The target is a bacterial 3-dehydroquinate dehydratase, an enzyme of the shikimate pathway. The site consists mainly of helices and loops near the end of its chain, where charged and hydrophobic side chains lie close together. The binder is an antibody Fv.

Target sequence: MEEIHDALRGAAVPLGLDLAFFQSNHEGALIDRLHARDFDVAIVNAGGLTHTSIALRDALSAVQRPFIEVHLSDPARREPFRHVNYLADIALESIVGQGPRGYELALESIARRFGETHG

Starting design: VH: EVQLVQSGAEVKKPGASVKVSCKASGYTFTKDFIHWVRQAPGQGLEWIGGIIPRPNYTKYRQKFQGRVTMTADTSTSTVYMELSSLRSEDTAVYYCARDFIFTTEGYTENFGGVWGQGTLVTVSS VL: DVQVTQSPSSLSASVGDRVTITCRSSQSLQFLIGSTSLSWYLHKPGKAPQLLIYEVSNRASGVPDRFSGSGSGTDFTLTISSLQPEDFATYYCMQSLQLPWTFGQGTKVEIK

A model of the two together, with the target as the first chain:
């Protein structure tokens, strides 16, 4: 994760994006971070919470900010209990099965649509 | 089949406002950006701005900031672009176009695979 | 703003000719992971623009293989290998690296 964060920070600066990172194993901490509402758009990798957390879904819906969902592997090719996705229908975009490159693809999509001009 | 159908031609006087509609069909309306591009007579293409219908997020080119408003009605799958304080240089054909996003392996984002038919707005005294 | 500039602004050609149009950007359009946000459009009077090429070299669905794109960084080329009667139009490049998205000035391809 830290190597991915450093690569993304490096890529974001020329594109006029201000990145903030947050990571927690605790559902409540993720929800509290979203409620700060100090972001314009999010890249979300909820891991297993994607398949279990209505609370996270409700928080993402309530903050009324667009987000891109990222899965490093393809959940459809894994255990059947991963085929339920509580986030995909409210996400702007779902990037699946691209490994760590999924974060870079999400950043490119954001830069094209949310990046500001120099001026 | 994905289609964007725009409202008809408009004739306006300087200082008035115009509201052009763009109705989408054949895809999930709320997931994609709709962008607006215009072409004035004898000129090239100019990006005006774009909207994501949900959560109703907009971005406008700075020269239009304060004069343009883009809105969406998800119940009718329609995006609107309103341009106020019209000037003669705003005479142009206005297009809406889809910013298509793929999330499955091998797809890349692209813009402009689907365009509305265009709406001529004429501003004359 | 990122600017893109096309050359030439117009050209005259005959059916069957090879046509080359260039596009230069004011800064690199390459995203860090290797993608490059440059596309080409065809526009005829009275019709909506048509996407020809995205990400430098990828033909859009339904676009004939006589159209090809190439280039990197700041310098890009659209080539029509054998011009057909339906190809007489104005062509635009566009950068989509960041907002505002910007188009080239256009290249009008006319019958000689």
């Amino acid at each position: 994760m830290e190597e991915i964060h450093d690569a993304l920070r490096g890529a974001a600066v020329p594109l006029g994006l201000d990145l903030a990172f947050f990571q927690s194993n605790h559902e409540g901490a993720l929800i509290d971070r979203l409620h700060a509402r100090d972001f314009d758009v999010a890249i979300v990798n909820a891991g297993g919470l994607t398949h279990t957390s209505i609370a996270l879904r409700d928080a993402l819906s309530a903050v009324q900010r667009p987000f891109i969902e990222v899965h490093l592997s393809d959940p459809a090719r894994r255990e059947p209990f991963r085929h339920v996705n509580y986030l995909a229908d409210i996400a702007l975009e779902s990037i699946v099965g691209q490994g760590p490159r999924g974060y870079e693809l999400a950043l490119e999509s954001i830069a094209r649509r949310f990046g500001e001009t120099h001026g | 089949e994905v289609q964007l159908v725009q409202s008809g031609a408009e004739v306006k006087k300087p200082g008035a406002s115009v509201k052009v509609s763009c109705k989408a069909s054949g895809y999930t309306f709320t997931k994609d950006f709709i962008h607006w591009v215009r072409q004035a007579p004898g000129q090239g293409l100019e990006w005006i701005g774009g909207i994501i219908p949900r959560p109703n997020y907009t971005k406008y080119r700075q020269k239009f900031q304060g004069r343009v408003t883009m809105t969406a009605d998800t119940s009718t799958s329609t995006v609107y672009m309103e341009l106020s304080s019209l000037r003669s240089e705003d005479t142009a054909v206005y297009y809406c176009a889809r910013d298509f996003i793929f999330t499955t392996e091998g797809y890349t984002e692209n813009f402009g695979g689907v365009w509305g038919q265009g709406t001529l707005v004429t501003v004359s005294s | 703003d990122v600017q893109v500039t096309q050359s030439p602004s117009s050209l005259s050609a005959s059916v069957g000719d090879r046509v080359t149009i260039t596009c230069r950007s004011s800064q690199s359009l390459q995203f860090l992971i290797g993608s490059t946000s440059l596309s080409w459009y065809l526009h005829k009077p009275g019709k909506a623009p048509q996407l020809l090429i995205y990400e430098v070299s990828n033909r859009a669905s339904g676009v004939p293989d006589r159209f090809s794109g190439s280039g990197s960084g700041t310098d890009f080329t659209l080539t029509i290998s054998s011009l057909q009667p339906e190809d007489f139009a104005t062509y635009y490049c566009m950068q989509s690296l960041q907002l505002p998205w910007t188009f080239g000035q256009g290249t009008k391809v006319e019958i000689k």

Binder residues carry the label VH or VL, and unlabelled residues belong to the target. Numbering runs sequentially along each chain and follows no antibody scheme. All structures and outcomes here are computed predictions, untested by experiment. Each mutant is compared with the parent sequence, meaning the best design up to that point.

The first mutant is VL L32K+S96T. VL Leu32 rests against Ala11, and the backbone of VL Ser96 hydrogen-bonds to Arg112. The pair is predicted to be neutral, so the parent sequence stays. The lysine only grazes Gly10 and the threonine hardly reaches Arg112, while VL Phe31 trades Leu107 for Arg112. That new packing may offset the losses.

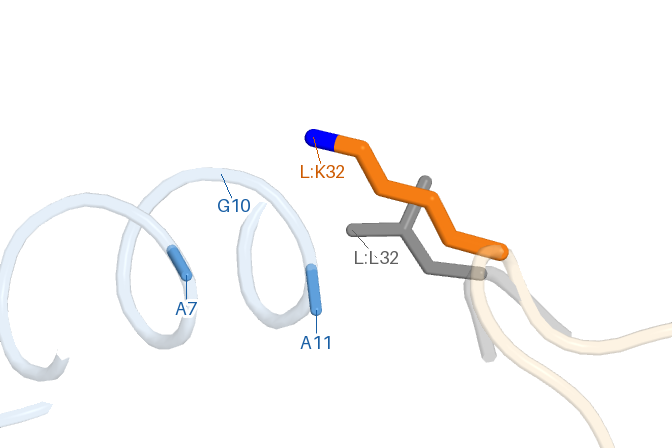
VL L32K near Ala7, Gly10 and Ala11, with the old side chain in gray, the new one in orange and target residues in blue. In every panel, a dashed line is a polar contact in that particular model; some don't hold up in repeat predictions, and the text doesn't count them.

VL I33T changes a CDR-L1 isoleucine that lies against Glu104 and Leu105. The calculation favors it, and it enters the parent sequence. Threonine keeps both contacts, packs against and hydrogen-bonds to Glu108, and makes a backbone hydrogen bond to Arg101. Branched like isoleucine but carrying a hydroxyl, it probably suits a surface where a leucine sits among carboxylates.

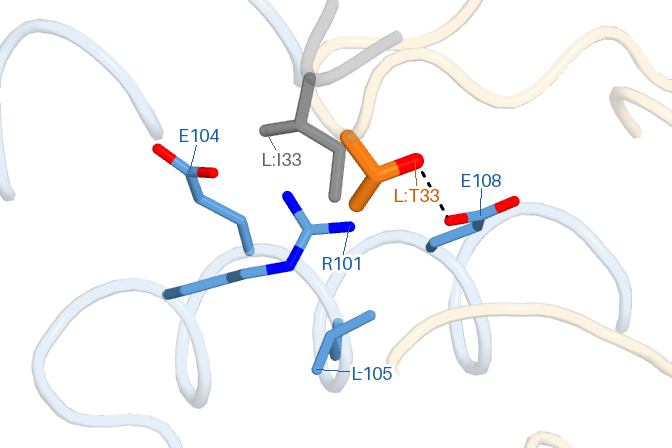
VL I33T with Arg101, Glu104, Leu105 and Glu108.

In CDR-L3, VL Q98V replaces a glutamine that touches Leu15 and Gly115. This substitution is predicted to be beneficial and is carried forward. Valine holds both neighbors and adds Thr117. A compact, nonpolar side chain may settle between Leu15 and the target's terminal loop more readily than a flexible amide.

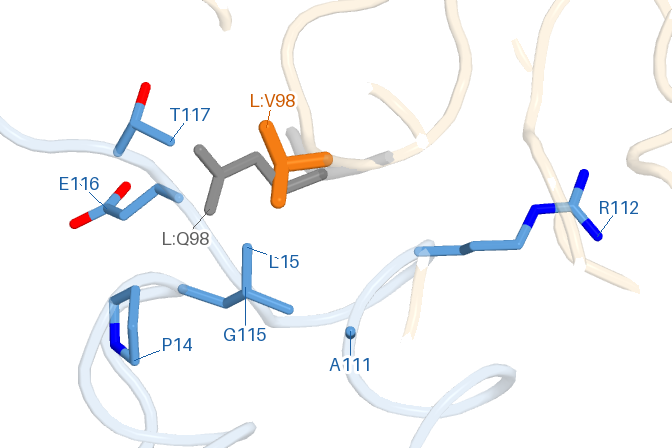
VL Q98V among Leu15, Gly115, Glu116 and Thr117.

VH Y107Q alters a CDR-H3 tyrosine that has no consistent contact with the target. The predicted effect is negligible, and the tyrosine stays. Glutamine finds no lasting partner either, which suggests that the position contributes little in this parent sequence.

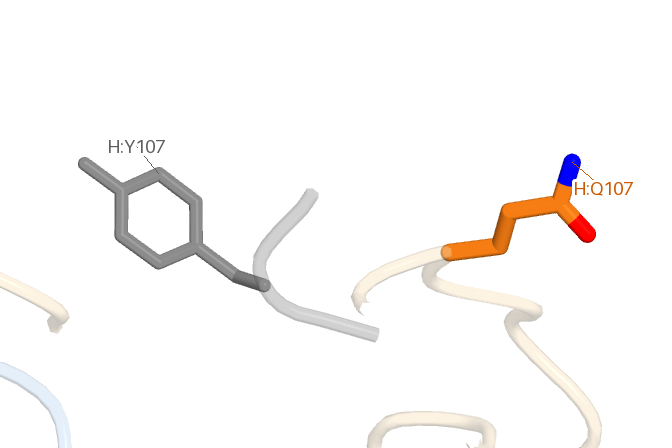
VH Y107Q, with the old binder overlaid on the new pose and no target residue near enough to draw.

VL V98W puts the largest side chain where valine meets Leu15, Gly115 and Thr117. It is predicted to be very harmful and is dropped. Tryptophan retains these contacts and also reaches Glu116, but VL Phe31 loses Ala11. Its bulk may disturb the fit of the neighboring loops, so touching more of the target need not make a better design.

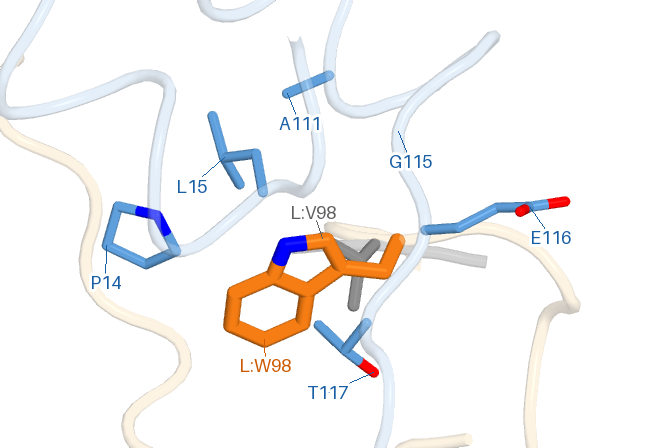
VL V98W beside Leu15, Gly115, Glu116 and Thr117.

VH I101P replaces a CDR-H3 isoleucine that now only brushes Glu93 and Arg113. By the model, this mutant is more likely to bind, and it becomes the parent sequence. Proline makes no stable contact of its own here, although VH Tyr107 now leans on Arg112. Because its ring restricts the backbone, the benefit may come from shaping the loop.

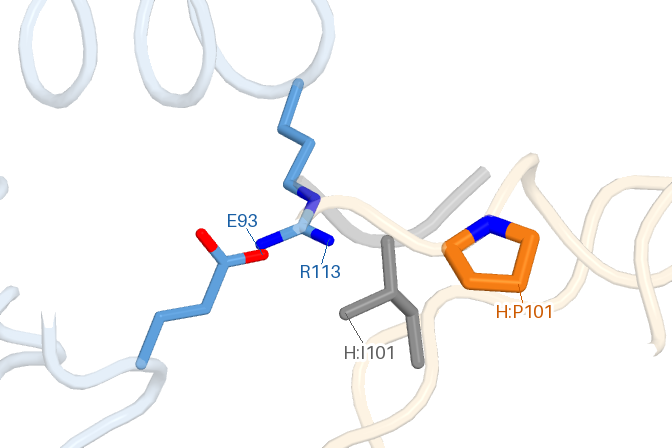
VH I101P near Glu93 and Arg113.

Nearby, VH D99M exchanges an aspartate that forms a salt bridge with Arg113. The calculation strongly disfavors it, and aspartate is retained. Methionine has no steady hold on the target. VH Asp32 pairs with Arg113 instead, while VH Lys31 loses Asp89, Ala91 and Leu92. The substitute salt bridge apparently cannot make up for the original one and the disturbance to CDR-H1.

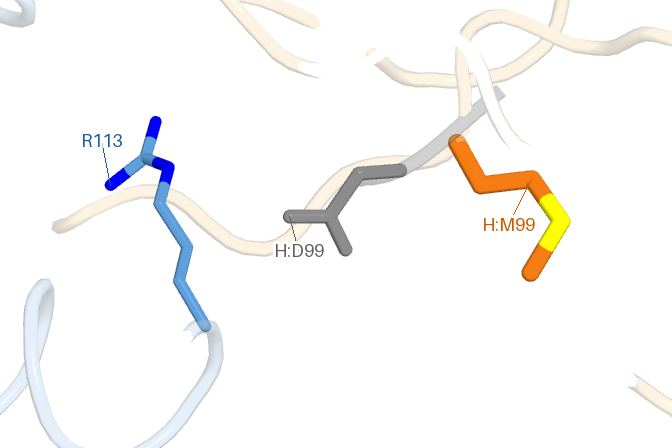
VH D99M next to Arg113.

VH F102L shrinks a CDR-H3 side chain that lies across Glu93, Leu105, Glu108 and Ser109. The substitution is predicted to be harmless, but it brings no gain and is not kept. Leucine touches only Ser109, and VH Tyr107 leaves Arg112. The ring's broad contact therefore seems to be worth little.

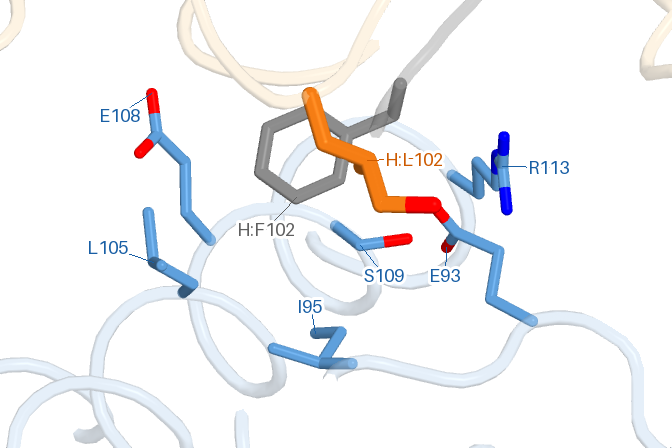
VH F102L with Glu93, Leu105, Glu108 and Ser109.

In CDR-H2, VH P55F changes a proline that sits against Gln64, Arg65 and Pro66. The predicted effect is positive, and phenylalanine joins the parent sequence. It packs against Arg65 and Pro66 and gains no new partner, so the contacts alone do not explain the result. A flat ring may simply cover this loop better.

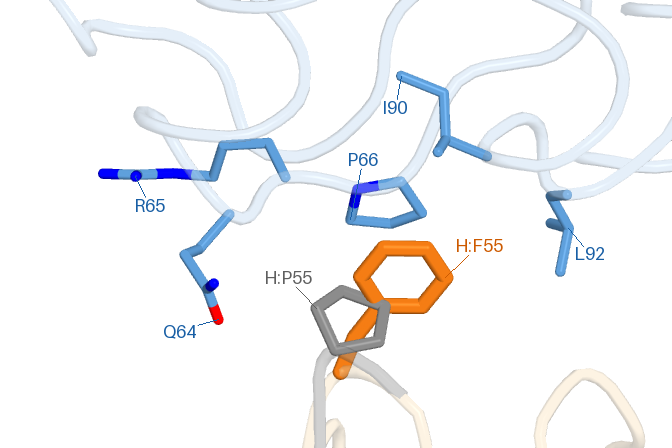
VH P55F beside Gln64, Arg65 and Pro66.

VH F33Q swaps a CDR-H1 ring resting on Arg113 for an amide. This is predicted to be deleterious, so the ring remains. Glutamine still touches Arg113 and hydrogen-bonds to it, and VH Asp99 gains a salt bridge to Arg112. An aromatic face can interact well with arginine, and the new polar bonds may not repay the cost of shedding water.

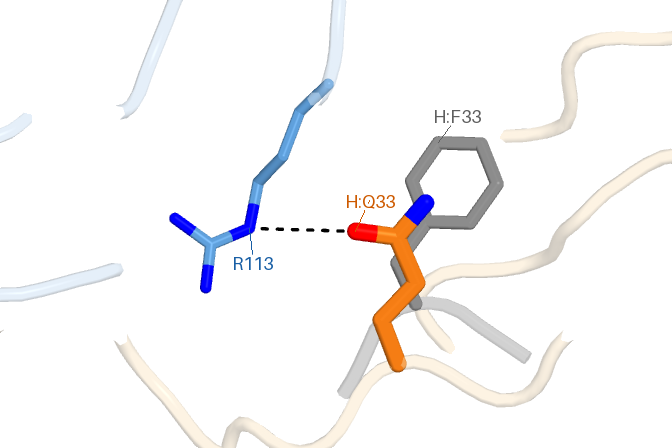
VH F33Q alongside Arg113.

VL F31T concerns the CDR-L1 phenylalanine that spans Ala11, Leu15, Leu107 and Glu108. The model finds the mutant far less likely to bind, and it is set aside. Threonine contacts only Glu108, with a hydrogen bond, and VL Leu97 also loses Leu15. The small polar residue probably leaves a hydrophobic patch poorly covered.

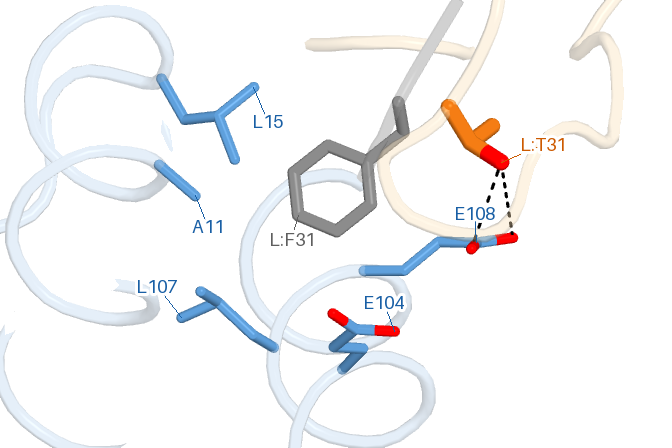
VL F31T with Ala11, Leu15, Leu107 and Glu108.

VL T33N replaces the threonine that packs against Glu104, Leu105 and Glu108 and hydrogen-bonds to Arg101 and Glu108. The predicted effect is strongly negative, and threonine stays. Asparagine preserves both hydrogen bonds but packs only against Leu105, and the salt bridge from VH Lys59 to Glu116 disappears. Taken with isoleucine, this suggests that the position rewards branched shape and polarity together.

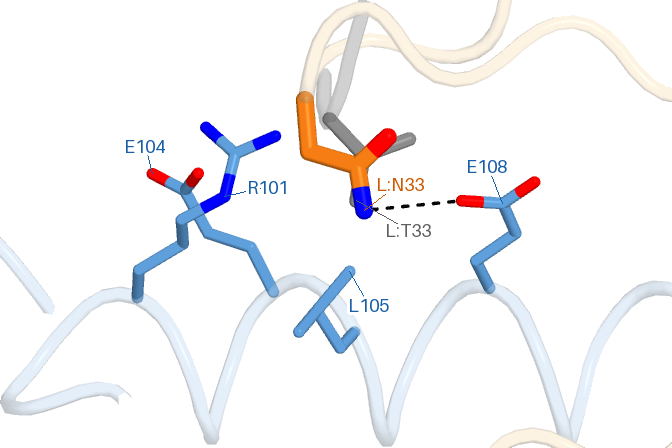
VL T33N among Arg101, Glu104, Leu105 and Glu108.

VL F31R introduces a positive charge where phenylalanine covers Ala11, Leu15, Leu107 and Glu108. It is predicted to be highly deleterious and is discarded. The model gives no reliable pose, so new contacts cannot be assigned. Plausibly, a charged group fits this largely nonpolar patch badly, even with glutamates nearby.

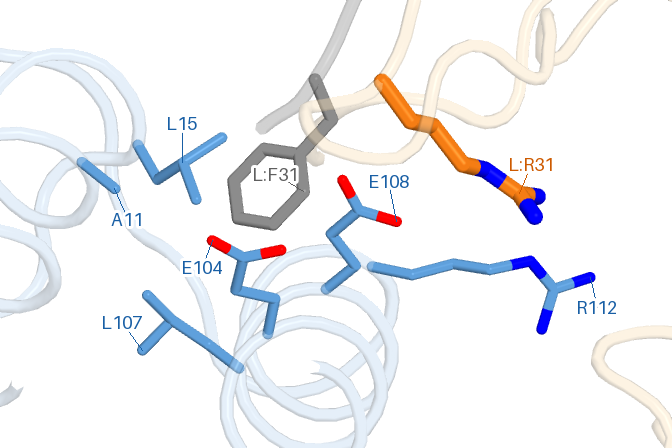
VL F31R shown with Ala11, Leu15, Leu107 and Glu108.

VL V98L adds a carbon to the valine, which now touches Leu15, Gly115 and Glu116. The calculation disfavors the substitution, leaving valine in place. Leucine keeps Leu15 and Glu116 but exchanges Gly115 for Thr117. Since glutamine, tryptophan and leucine all trail valine, a short side chain seems to matter more than hydrophobicity alone.

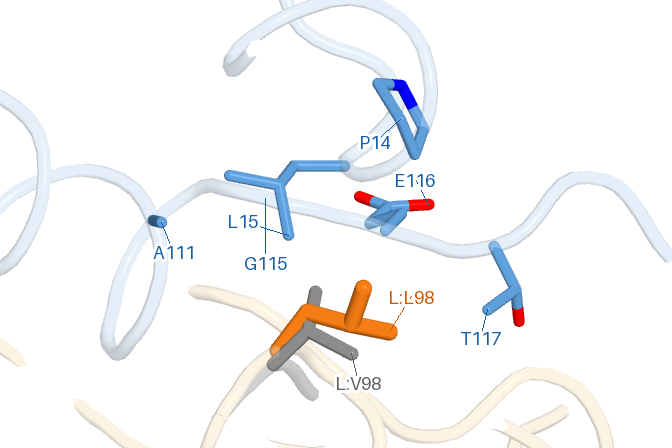
VL V98L near Leu15, Gly115, Glu116 and Thr117.

VH K59R+F102Y makes two conservative substitutions. VH Lys59, in CDR-H2, forms a salt bridge with Glu116, and VH Phe102 touches Glu93, Leu105 and Ser109. Together they are predicted to be neutral, and neither is adopted. Arginine keeps the bridge, packs against Phe114 and hydrogen-bonds to its backbone. Tyrosine gives up the ring's packing and bonds to Glu93 through its own backbone. The effects may be small or may cancel.

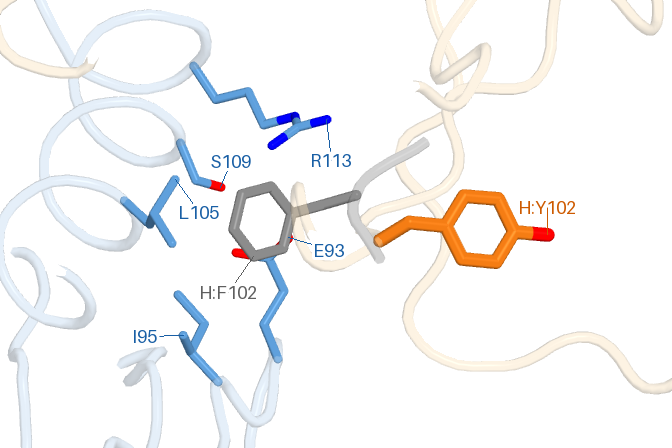
VH F102Y with Glu93, Leu105 and Ser109.

VL F31M+S37D changes both the ring on the Ala11, Leu15, Leu107 and Glu108 patch and a CDR-L1 serine that hydrogen-bonds to Arg112. The combination is predicted to be harmful, and the parent sequence stands. Aspartate forms a salt bridge with Arg112, but methionine reaches only Glu108. Lost hydrophobic cover would agree with the other VL Phe31 mutants, although the two substitutions cannot be judged separately.

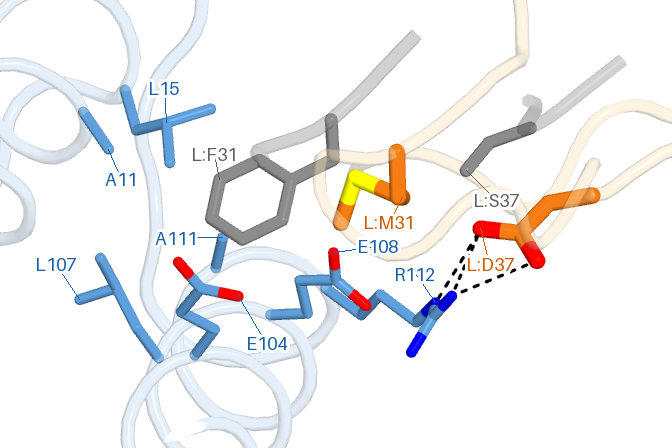
VL F31M+S37D with Ala11, Leu15, Leu107, Glu108 and Arg112.

VH F102K + VL S37H replaces the phenylalanine lying on Glu93, Leu105 and Ser109 and the serine bonded to Arg112. This pair is predicted to be helpful, and both are kept. Lysine merely skims Glu93, whereas histidine packs against and hydrogen-bonds to both Glu108 and Arg112. VL Ser35 loses its bond to Glu108, and VL Glu55 no longer sits close to that like charge. Histidine's contacts offer a plausible explanation, but neither substitution is tested alone.

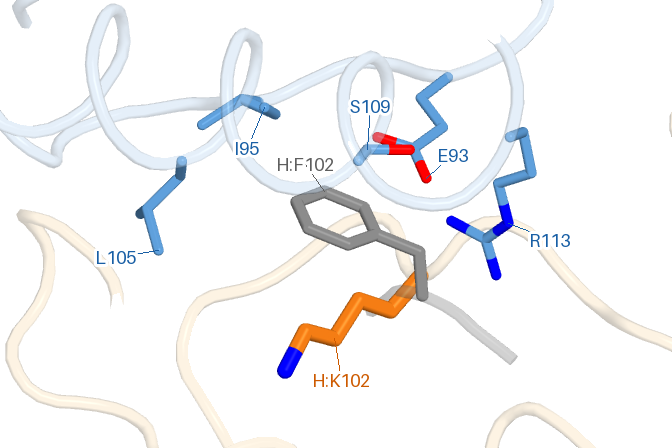
VH F102K near Glu93, Leu105 and Ser109.

This mutant is the best design overall and, by the model, is far more likely to bind than the start. It carries VH P55F+I101P+F102K and VL I33T+S37H+Q98V, and its interface is predicted with confidence.

Final design: VH: EVQLVQSGAEVKKPGASVKVSCKASGYTFTKDFIHWVRQAPGQGLEWIGGIIPRFNYTKYRQKFQGRVTMTADTSTSTVYMELSSLRSEDTAVYYCARDFPKTTEGYTENFGGVWGQGTLVTVSS VL: DVQVTQSPSSLSASVGDRVTITCRSSQSLQFLTGSTHLSWYLHKPGKAPQLLIYEVSNRASGVPDRFSGSGSGTDFTLTISSLQPEDFATYYCMQSLVLPWTFGQGTKVEIK

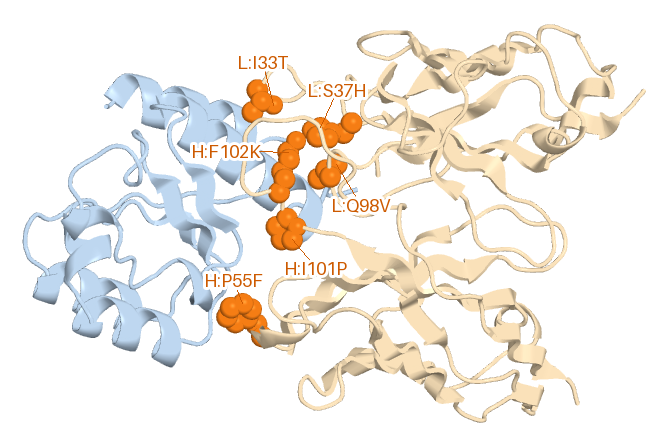
The whole final complex, with the target in pale blue, the binder in pale orange and side chains that differ from the start as orange spheres.

The predictions favor a binder that covers this target's nonpolar patches while giving polar partners to Glu108, Arg112 and Arg113. In VL, that means phenylalanine at 31 over Ala11, Leu15 and Leu107, a small, branched hydrogen-bonding residue at 33 beside Glu108, and a compact valine at 98 between Leu15 and the terminal loop. In VH, it means a carboxylate at 99 and an aromatic ring at 33, both engaging Arg113, with phenylalanine at 55 against Arg65 and Pro66 and proline at 101. Histidine at VL 37, bridging Glu108 and Arg112, is favored in company with lysine at VH 102.

VH 102 and VH 107 appear tolerant of the substitutions tried. The changes to avoid, according to the calculation, are a polar or charged residue at VL 31, asparagine at VL 33, extra bulk at VL 98, loss of the charge at VH 99, and trading the ring at VH 33 for a hydrogen bond.